# Substitutions in an antibody Fv modeled against SdhE

The target was the FAD assembly factor SdhE from Candidatus Pelagibacteraceae.

Target sequence: MDSNRQNLINKIKYRAQYRGTKEMDLFVYKFVNEIVENLNLEELEDLNKLINLGDEELIKISESKDNQNLSKVIIKLREFKEKY

Starting Fv (heavy and light chains, each numbered sequentially): VH: QVQLVQSGAEVKKPGSSVKVSCKASGGSINNFQVSWVRQAPGQGLEWMGWIAAKFDITNYAQKFQGRVIITADESSNTAYMELNSLKSEDTAVYYCAKMAPVTVTEEYPSPDDAFDIWGQGTMVTVSS VL: DIVLTQTPLSLPVSLGDQASISCRSSQSLVDSNGNNYLHWYLQKPGQSPKLLIYKASNRASGVPDRFSGSGSGTDFTLKISRVEAEDLGVYFCSQGYKRPPYTFGAGTKLELK

In silico complex, binder last:
Amino acid sequence: MDSNRQNLINKIKYRAQYRGTKEMDLFVYKFVNEIVENLNLEELEDLNKLINLGDEELIKISESKDNQNLSKVIIKLREFKEKY
Amino acid sequence: QVQLVQSGAEVKKPGSSVKVSCKASGGSINNFQVSWVRQAPGQGLEWMGWIAAKFDITNYAQKFQGRVIITADESSNTAYMELNSLKSEDTAVYYCAKMAPVTVTEEYPSPDDAFDIWGQGTMVTVSS
Amino acid sequence: DIVLTQTPLSLPVSLGDQASISCRSSQSLVDSNGNNYLHWYLQKPGQSPKLLIYKASNRASGVPDRFSGSGSGTDFTLKISRVEAEDLGVYFCSQGYKRPPYTFGAGTKLELK
Repeated sequence: MDSNRQNLINKIKYRAQYRGTKEMDLFVYKFVNEIVENLNLEELEDLNKLINLGDEELIKISESKDNQNLSKVIIKLREFKEKY
Repeated sequence: QVQLVQSGAEVKKPGSSVKVSCKASGGSINNFQVSWVRQAPGQGLEWMGWIAAKFDITNYAQKFQGRVIITADESSNTAYMELNSLKSEDTAVYYCAKMAPVTVTEEYPSPDDAFDIWGQGTMVTVSS
Repeated sequence: DIVLTQTPLSLPVSLGDQASISCRSSQSLVDSNGNNYLHWYLQKPGQSPKLLIYKASNRASGVPDRFSGSGSGTDFTLKISRVEAEDLGVYFCSQGYKRPPYTFGAGTKLELK
């Protein structure tokens, strides 16, 4: 068990529970919990940066049609948004 | 049982800063959130922010964003609240308080715990 | 911000009286599991606040059973069945339902007539 990876998973989950608005917090929390156990350390760092963004920026990214050089977590975010 | 002991009273001039300490005993500061709450004379309680020291995660009330810095030092088991650019309306008793365990839950919305342990308070007086 | 409105702001009593304090929230404080994130504190003169009731109706450790809390959603009540001298002070409700800011009611001063 990689304790650094697990610590980062726990931090990401904790942060997702203590965000800002009611509806956006529920969306982010569900998204994180769907994917977090299947990410490697680099992808987890990407997820951590992503969920630290403000609500407006996160919504912008989730709705963007720019398909160049997308990270795995951004791809997953767009997929989650479509089915949410 | 956790206890929180705060630093002594301070008298400050407008425009200066204050840094209040909150030393925990009977438990590690890494195991719970520490909040800071203030109470102006004859007034109610106003939440300022919290820290989850285990993860170095902070959250500040919008009113204090940019003026408050909350930190923790795990080796001394102490949390700190620094308030900058002091004004006369910052005259208050400042409390630290223990809240939610630093754990994740499977449920959302996450249940927040109450402020179950409070420090004794630190009077900060801002006057010219 | 969630606004908590306490009534009354001052409650004069005689020892042995029943007392009732109201806290109304501008937004619902109940989660999908039925938990209400409304808490009650007592601040005695010269002291820090002390937790009395958490999640609307649960007495904190060491709190006598003459204190009871009730209510759900937006309307909450703290009752004291027989006021004792040690109960005098200011009672605050607070909400911890979700993320910041956490907020408090203005307080109810329980004092002798």

All structures were modeled, and every effect on binding is a prediction rather than a measurement.

## Heavy Y108F / light N33D

The heavy Y108F/light N33D variant ranked lower than the starting design, which remained the baseline. Heavy Y108, in CDR-H3, had rested against target Q17, D25, L26 and Y29, while light N33, in CDR-L1, had no consistent target contact. The variant could not be placed reliably on the target, so neither the lost hydroxyl nor the added negative charge could be singled out.

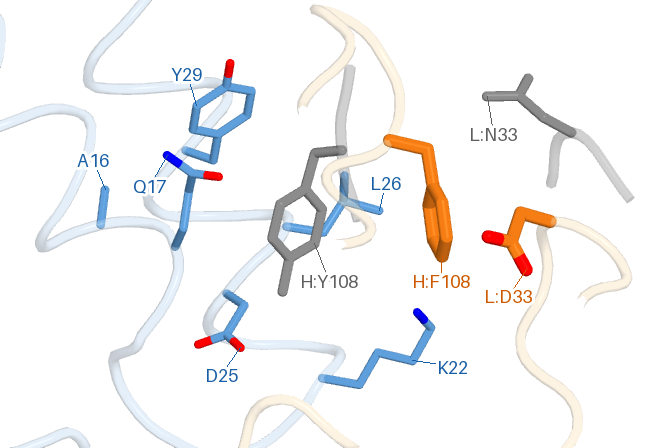
Heavy Y108F/light N33D near target Q17, D25, L26 and Y29, with old side chains in gray, new ones in orange and target residues in blue. Only one of the repeated predictions is pictured each time, with dashes for its possible hydrogen bonds; some don't hold up in repeat predictions, and the text doesn't count them.

## Heavy Q33F / heavy F55L

Computed binding went down sharply with heavy Q33F/F55L. Heavy Q33, in CDR-H1, had hydrogen-bonded to target Y14 and touched Y18, and heavy F55, in CDR-H2, had covered target N10, K11 and Y14. The pair removed a polar partner and an aromatic neighbor of the same tyrosine. Either loss may have mattered, and no dependable binding mode emerged.

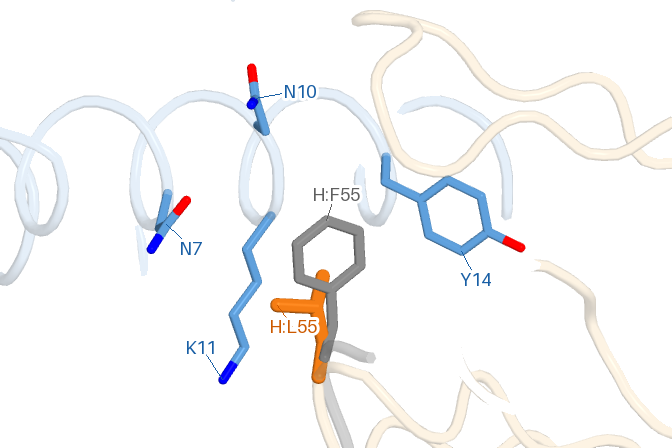
Heavy F55L, overlaid on the baseline pose, beside target N7, N10, K11 and Y14.

## Heavy V104Y / light K98R

Heavy V104Y/light K98R came out far behind in the prediction. Heavy V104, in CDR-H3, had sat against target N10, K13 and Y14, whereas light K98, in CDR-L3, had no persistent contact. Tyrosine may have been too bulky for the valine's place on the helix, but the variant's placement was uncertain and the substitutions were not separated.

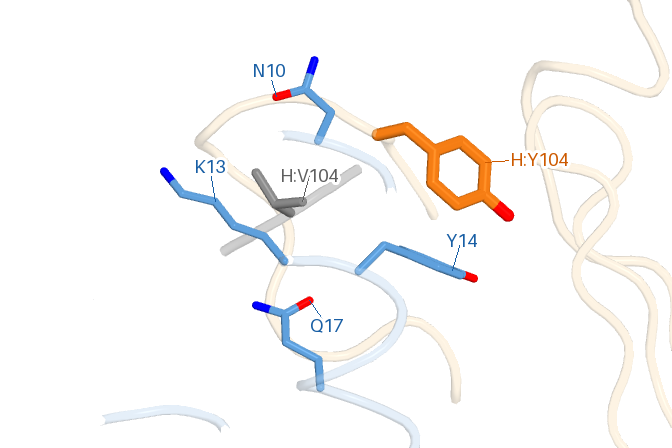
Heavy V104Y, overlaid on the baseline pose, beside target N10, K13, Y14 and Q17.

## Heavy V104E / light P101K

Heavy V104E/light P101K ranked far higher and became the baseline. The Fv shifted on the target, and heavy E104 exchanged the valine's contacts with target N10, K13 and Y14 for a hydrogen bond to Y29. Light position 101, in CDR-L3, had no stable target contact as proline or lysine.

In the new pose, light S32 formed backbone and side-chain hydrogen bonds to target E23, and light Y37 met target K22. Heavy V102 left target Y14, and heavy E106 and Y108 lost touch with Y29. The gain may have reflected this greater use of CDR-L1, but it could not be assigned to either substitution alone.

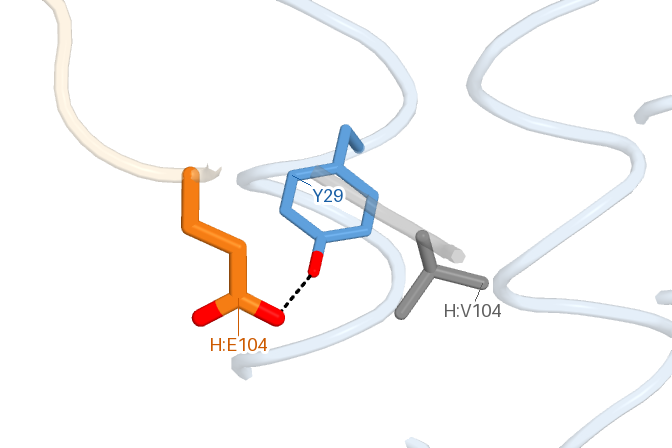
Heavy V104E and target Y29, with the previous binder overlaid on the new pose.

## Heavy E104L

Heavy E104L was computed to be unfavorable, and the glutamate was retained. Leucine could not make the hydrogen bond to target Y29 and found no lasting contact. The pose moved again: among other changes, heavy D112 gained a salt bridge to target K22, while heavy Q33, F55 and I57 lost contacts with target Y14, N10 and K11, respectively. The polar side chain appeared to help maintain the baseline's orientation.

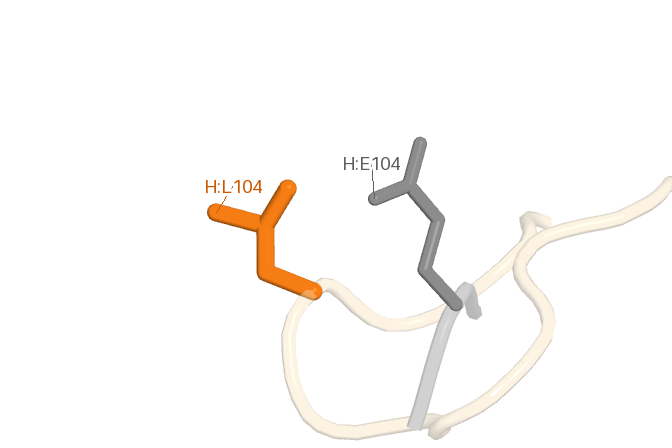
Heavy E104L, with the previous binder overlaid on the new pose and no target residue near enough to draw.

## Light Y37K

Light Y37K lowered computed binding substantially. The CDR-L1 tyrosine had lain against target K22, and with lysine the complex had no well-defined arrangement. An aromatic ring can cushion a lysine's long side chain, whereas a second lysine removes that surface and probably adds repulsion.

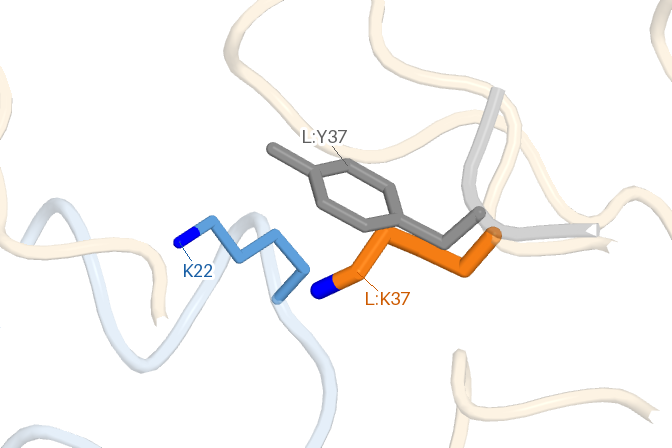
Light Y37K, overlaid on the baseline pose, beside target K22.

## Light Y37K / light Y97L

The light Y37K/Y97L variant ranked far below the baseline. Besides the contact of light Y37 with target K22, it altered light Y97 in CDR-L3, which had touched target T21 and K22 and shared a main-chain hydrogen bond with K22. No reliable pose was found. Because Y37K alone had caused a large drop, the leucine's own effect remained unknown.

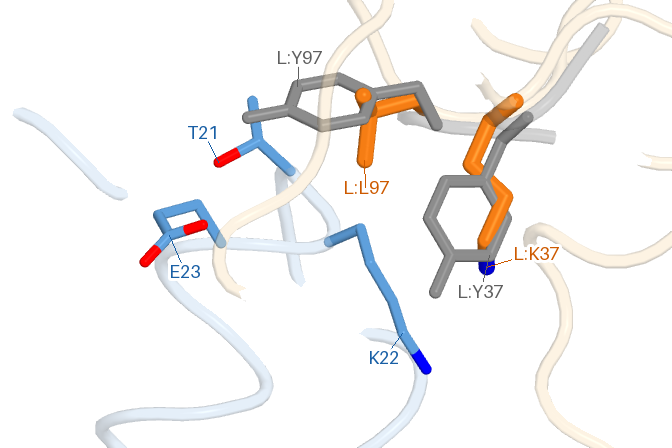
Light Y37K/Y97L, overlaid on the baseline pose, beside target T21, K22 and E23.

## Light Y97E

With light Y97E, computed binding fell steeply. Glutamate might have paired with target K22, but the model gave no trustworthy binding mode. The tyrosine's broad contact with target T21 and K22 was apparently worth more than a complementary charge.

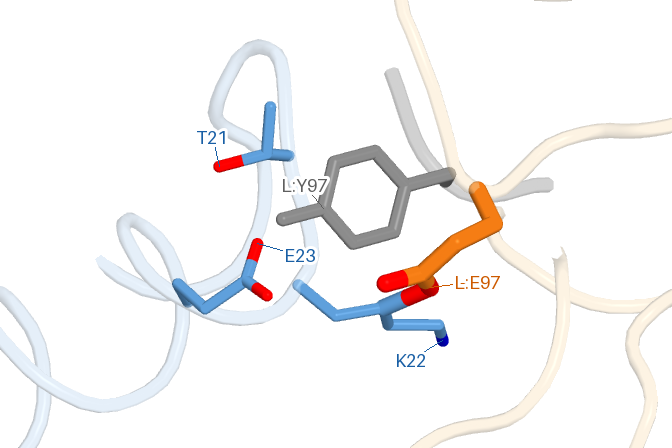
Light Y97E beside target T21, K22 and E23.

## Light K98D

Light K98D came out ahead in the prediction and was carried forward. The lysine had only grazed target G20 and T21, whereas the aspartate settled against T21. Heavy F55 also gained a backbone hydrogen bond to target K11. A short acidic side chain plausibly suited this target loop, which is flanked by the basic R19 and K22, although the aspartate formed no salt bridge with either.

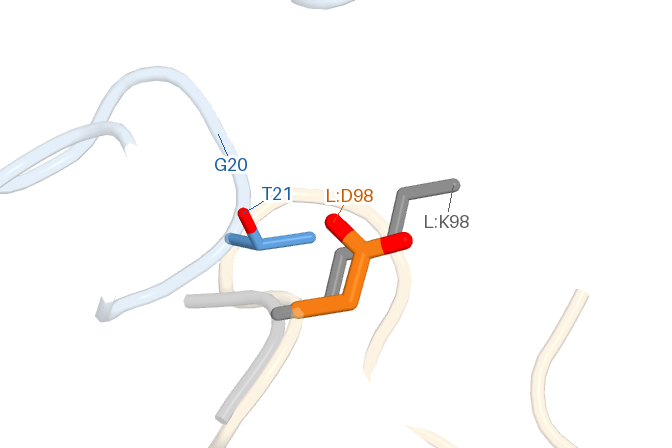
Light K98D beside target G20 and T21.

## Heavy F55H / light R99D

Heavy F55H/light R99D was computed to be strongly unfavorable. Heavy F55 had contacted target N10, K11 and Y14. Light R99, in CDR-L3, had formed a salt bridge with target D25 and hydrogen bonds to the backbone of Q17 and G20, while touching Y18 and the like-charged K22. Aspartate would lack that reach and could repel D25. However, the variant could not be positioned with confidence, and the more polar histidine may also have contributed.

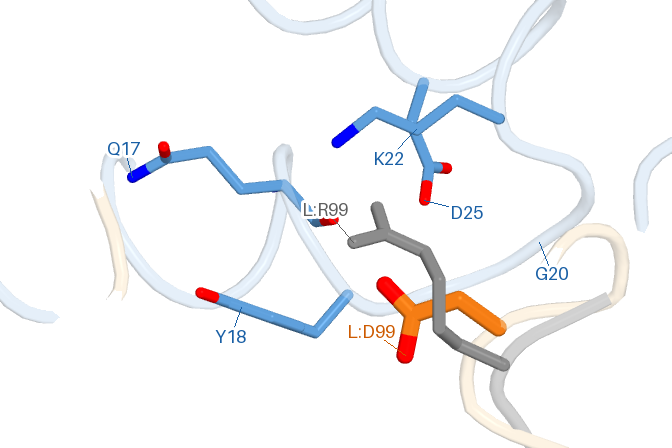
Light R99D, overlaid on the baseline pose, beside target Q17, Y18, G20, K22 and D25.

## Light P100A

Computed binding went up with light P100A, which joined the baseline. The CDR-L3 proline had pressed against target R19 and G20, and alanine only brushed them. Heavy Q33 also lost its contact with target Y18, and heavy F55 its backbone hydrogen bond to K11. These losses did not explain the gain; removing the proline may have let the loop relax.

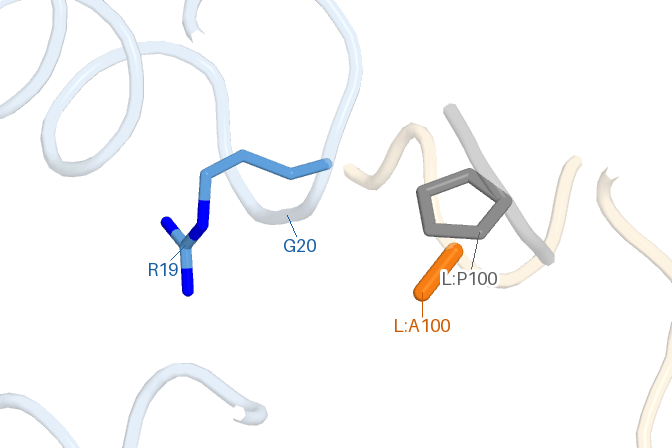
Light P100A beside target R19 and G20.

## Light Y37E

Light Y37E ranked much lower than the baseline. The glutamate kept the tyrosine's contact with target K22 and added a salt bridge, and heavy D113 and light D31 also paired with that lysine. Meanwhile, light S32 lost its hydrogen bonds to target E23, and light D31 left L26. Since lysine had also ranked far lower here, the tyrosine ring probably supported CDR-L1 in a way that neither charge could.

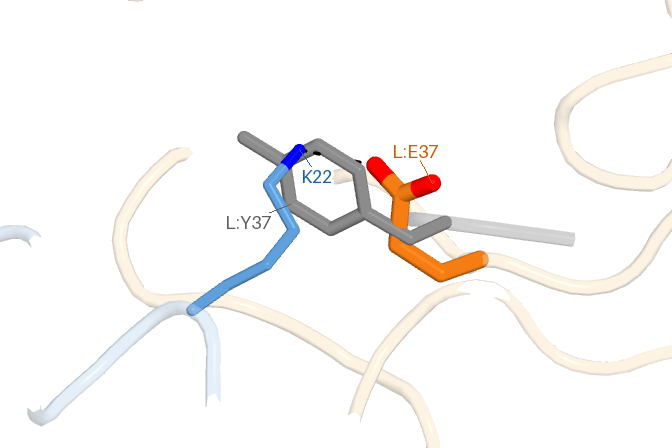
Light Y37E beside target K22.

## Heavy V102I / light D31Y

The prediction put heavy V102I/light D31Y far behind. Heavy V102, in CDR-H3, had regained contact with target Y14 in the baseline, and isoleucine preserved it. Light Y31 kept the aspartate's contacts with target K22 and L26 and also reached E23. Heavy D113 gained a salt bridge to K22, but light S32 lost its hydrogen bonds to E23 and heavy A100 left target Y18. The tyrosine may have crowded its serine neighbor, though neither substitution was tested alone.

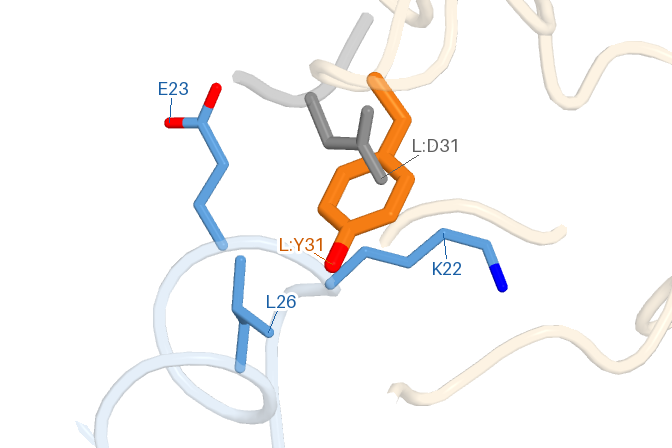
Light D31Y beside target K22, E23 and L26.

## Heavy F55E

Heavy F55E caused a large fall in computed binding. Phenylalanine had spanned target N10, K11 and Y14, but glutamate touched only Y14 and did not pair with K11. Heavy I57 gained contact with Y14, heavy V102 moved from Y14 to Y18, and heavy A100 lost Y18. This helical surface seemed to prefer a broad hydrophobic ring, consistent with the earlier double variants containing leucine or histidine here.

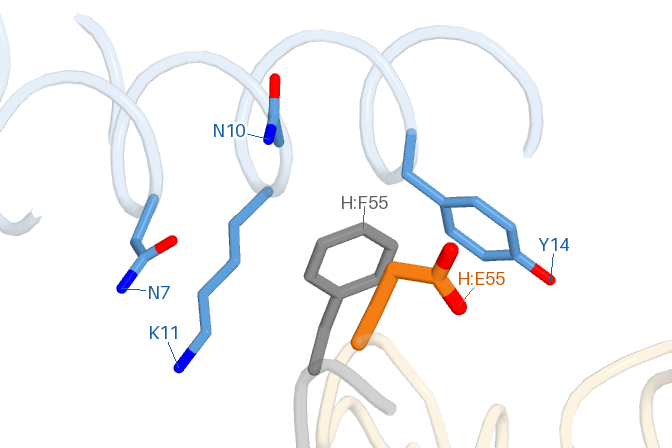
Heavy F55E beside target N7, N10, K11 and Y14.

## Light Y97H

Light Y97H was computed to be highly unfavorable. Histidine retained the contacts with target T21 and K22, including the main-chain hydrogen bond. However, light D31 lost target K22 and L26, and light S32 lost its backbone hydrogen bond to E23. The larger tyrosine ring may therefore have helped position CDR-L1, a role that glutamate would also fill poorly.

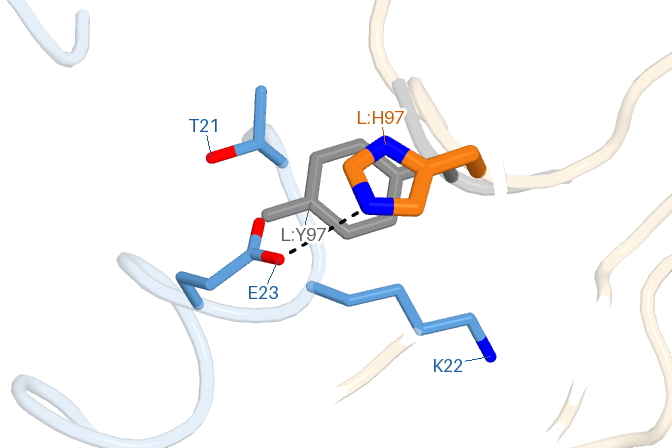
Light Y97H beside target T21, K22 and E23.

## Final design

The best design carried heavy V104E and light K98D/P100A/P101K. It ranked far higher than the starting design, and its interface was predicted with confidence.

Final sequence: VH: QVQLVQSGAEVKKPGSSVKVSCKASGGSINNFQVSWVRQAPGQGLEWMGWIAAKFDITNYAQKFQGRVIITADESSNTAYMELNSLKSEDTAVYYCAKMAPVTETEEYPSPDDAFDIWGQGTMVTVSS VL: DIVLTQTPLSLPVSLGDQASISCRSSQSLVDSNGNNYLHWYLQKPGQSPKLLIYKASNRASGVPDRFSGSGSGTDFTLKISRVEAEDLGVYFCSQGYDRAKYTFGAGTKLELK

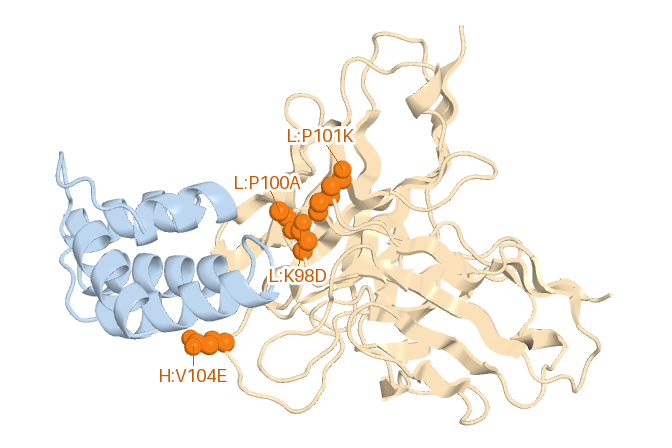
The final complex, with the target in pale blue, the binder in pale orange and side chains that differ from the start as orange spheres.

## What the predictions favored against SdhE

The heavy chain covered the target surface from N10 to Y18. The predictions favored a hydrophobic aromatic residue at heavy 55, supported in the final model by heavy W50, A52, I57, A100 and V102 and by the hydrogen bond from heavy Q33 to target Y14. Glutamate was preferred to leucine at heavy 104, although its bond to target Y29 was not among the final contacts.

The light chain held the target from Q17 to L26. Tyrosines were favored at light 37 and 97 around target K22, along with aspartate at 98 and alanine at 100. Light R99 reached target D25 and the nearby backbone, while light D31 touched L26 and light S32 hydrogen-bonded to E23; none of these positions was varied alone.

The predictions argued against trading the aromatic side chains at heavy 55, light 37 or light 97 for charged ones, even where a salt bridge could form. They also disfavored changes that disturbed the hydrogen bonds between light S32 and target E23.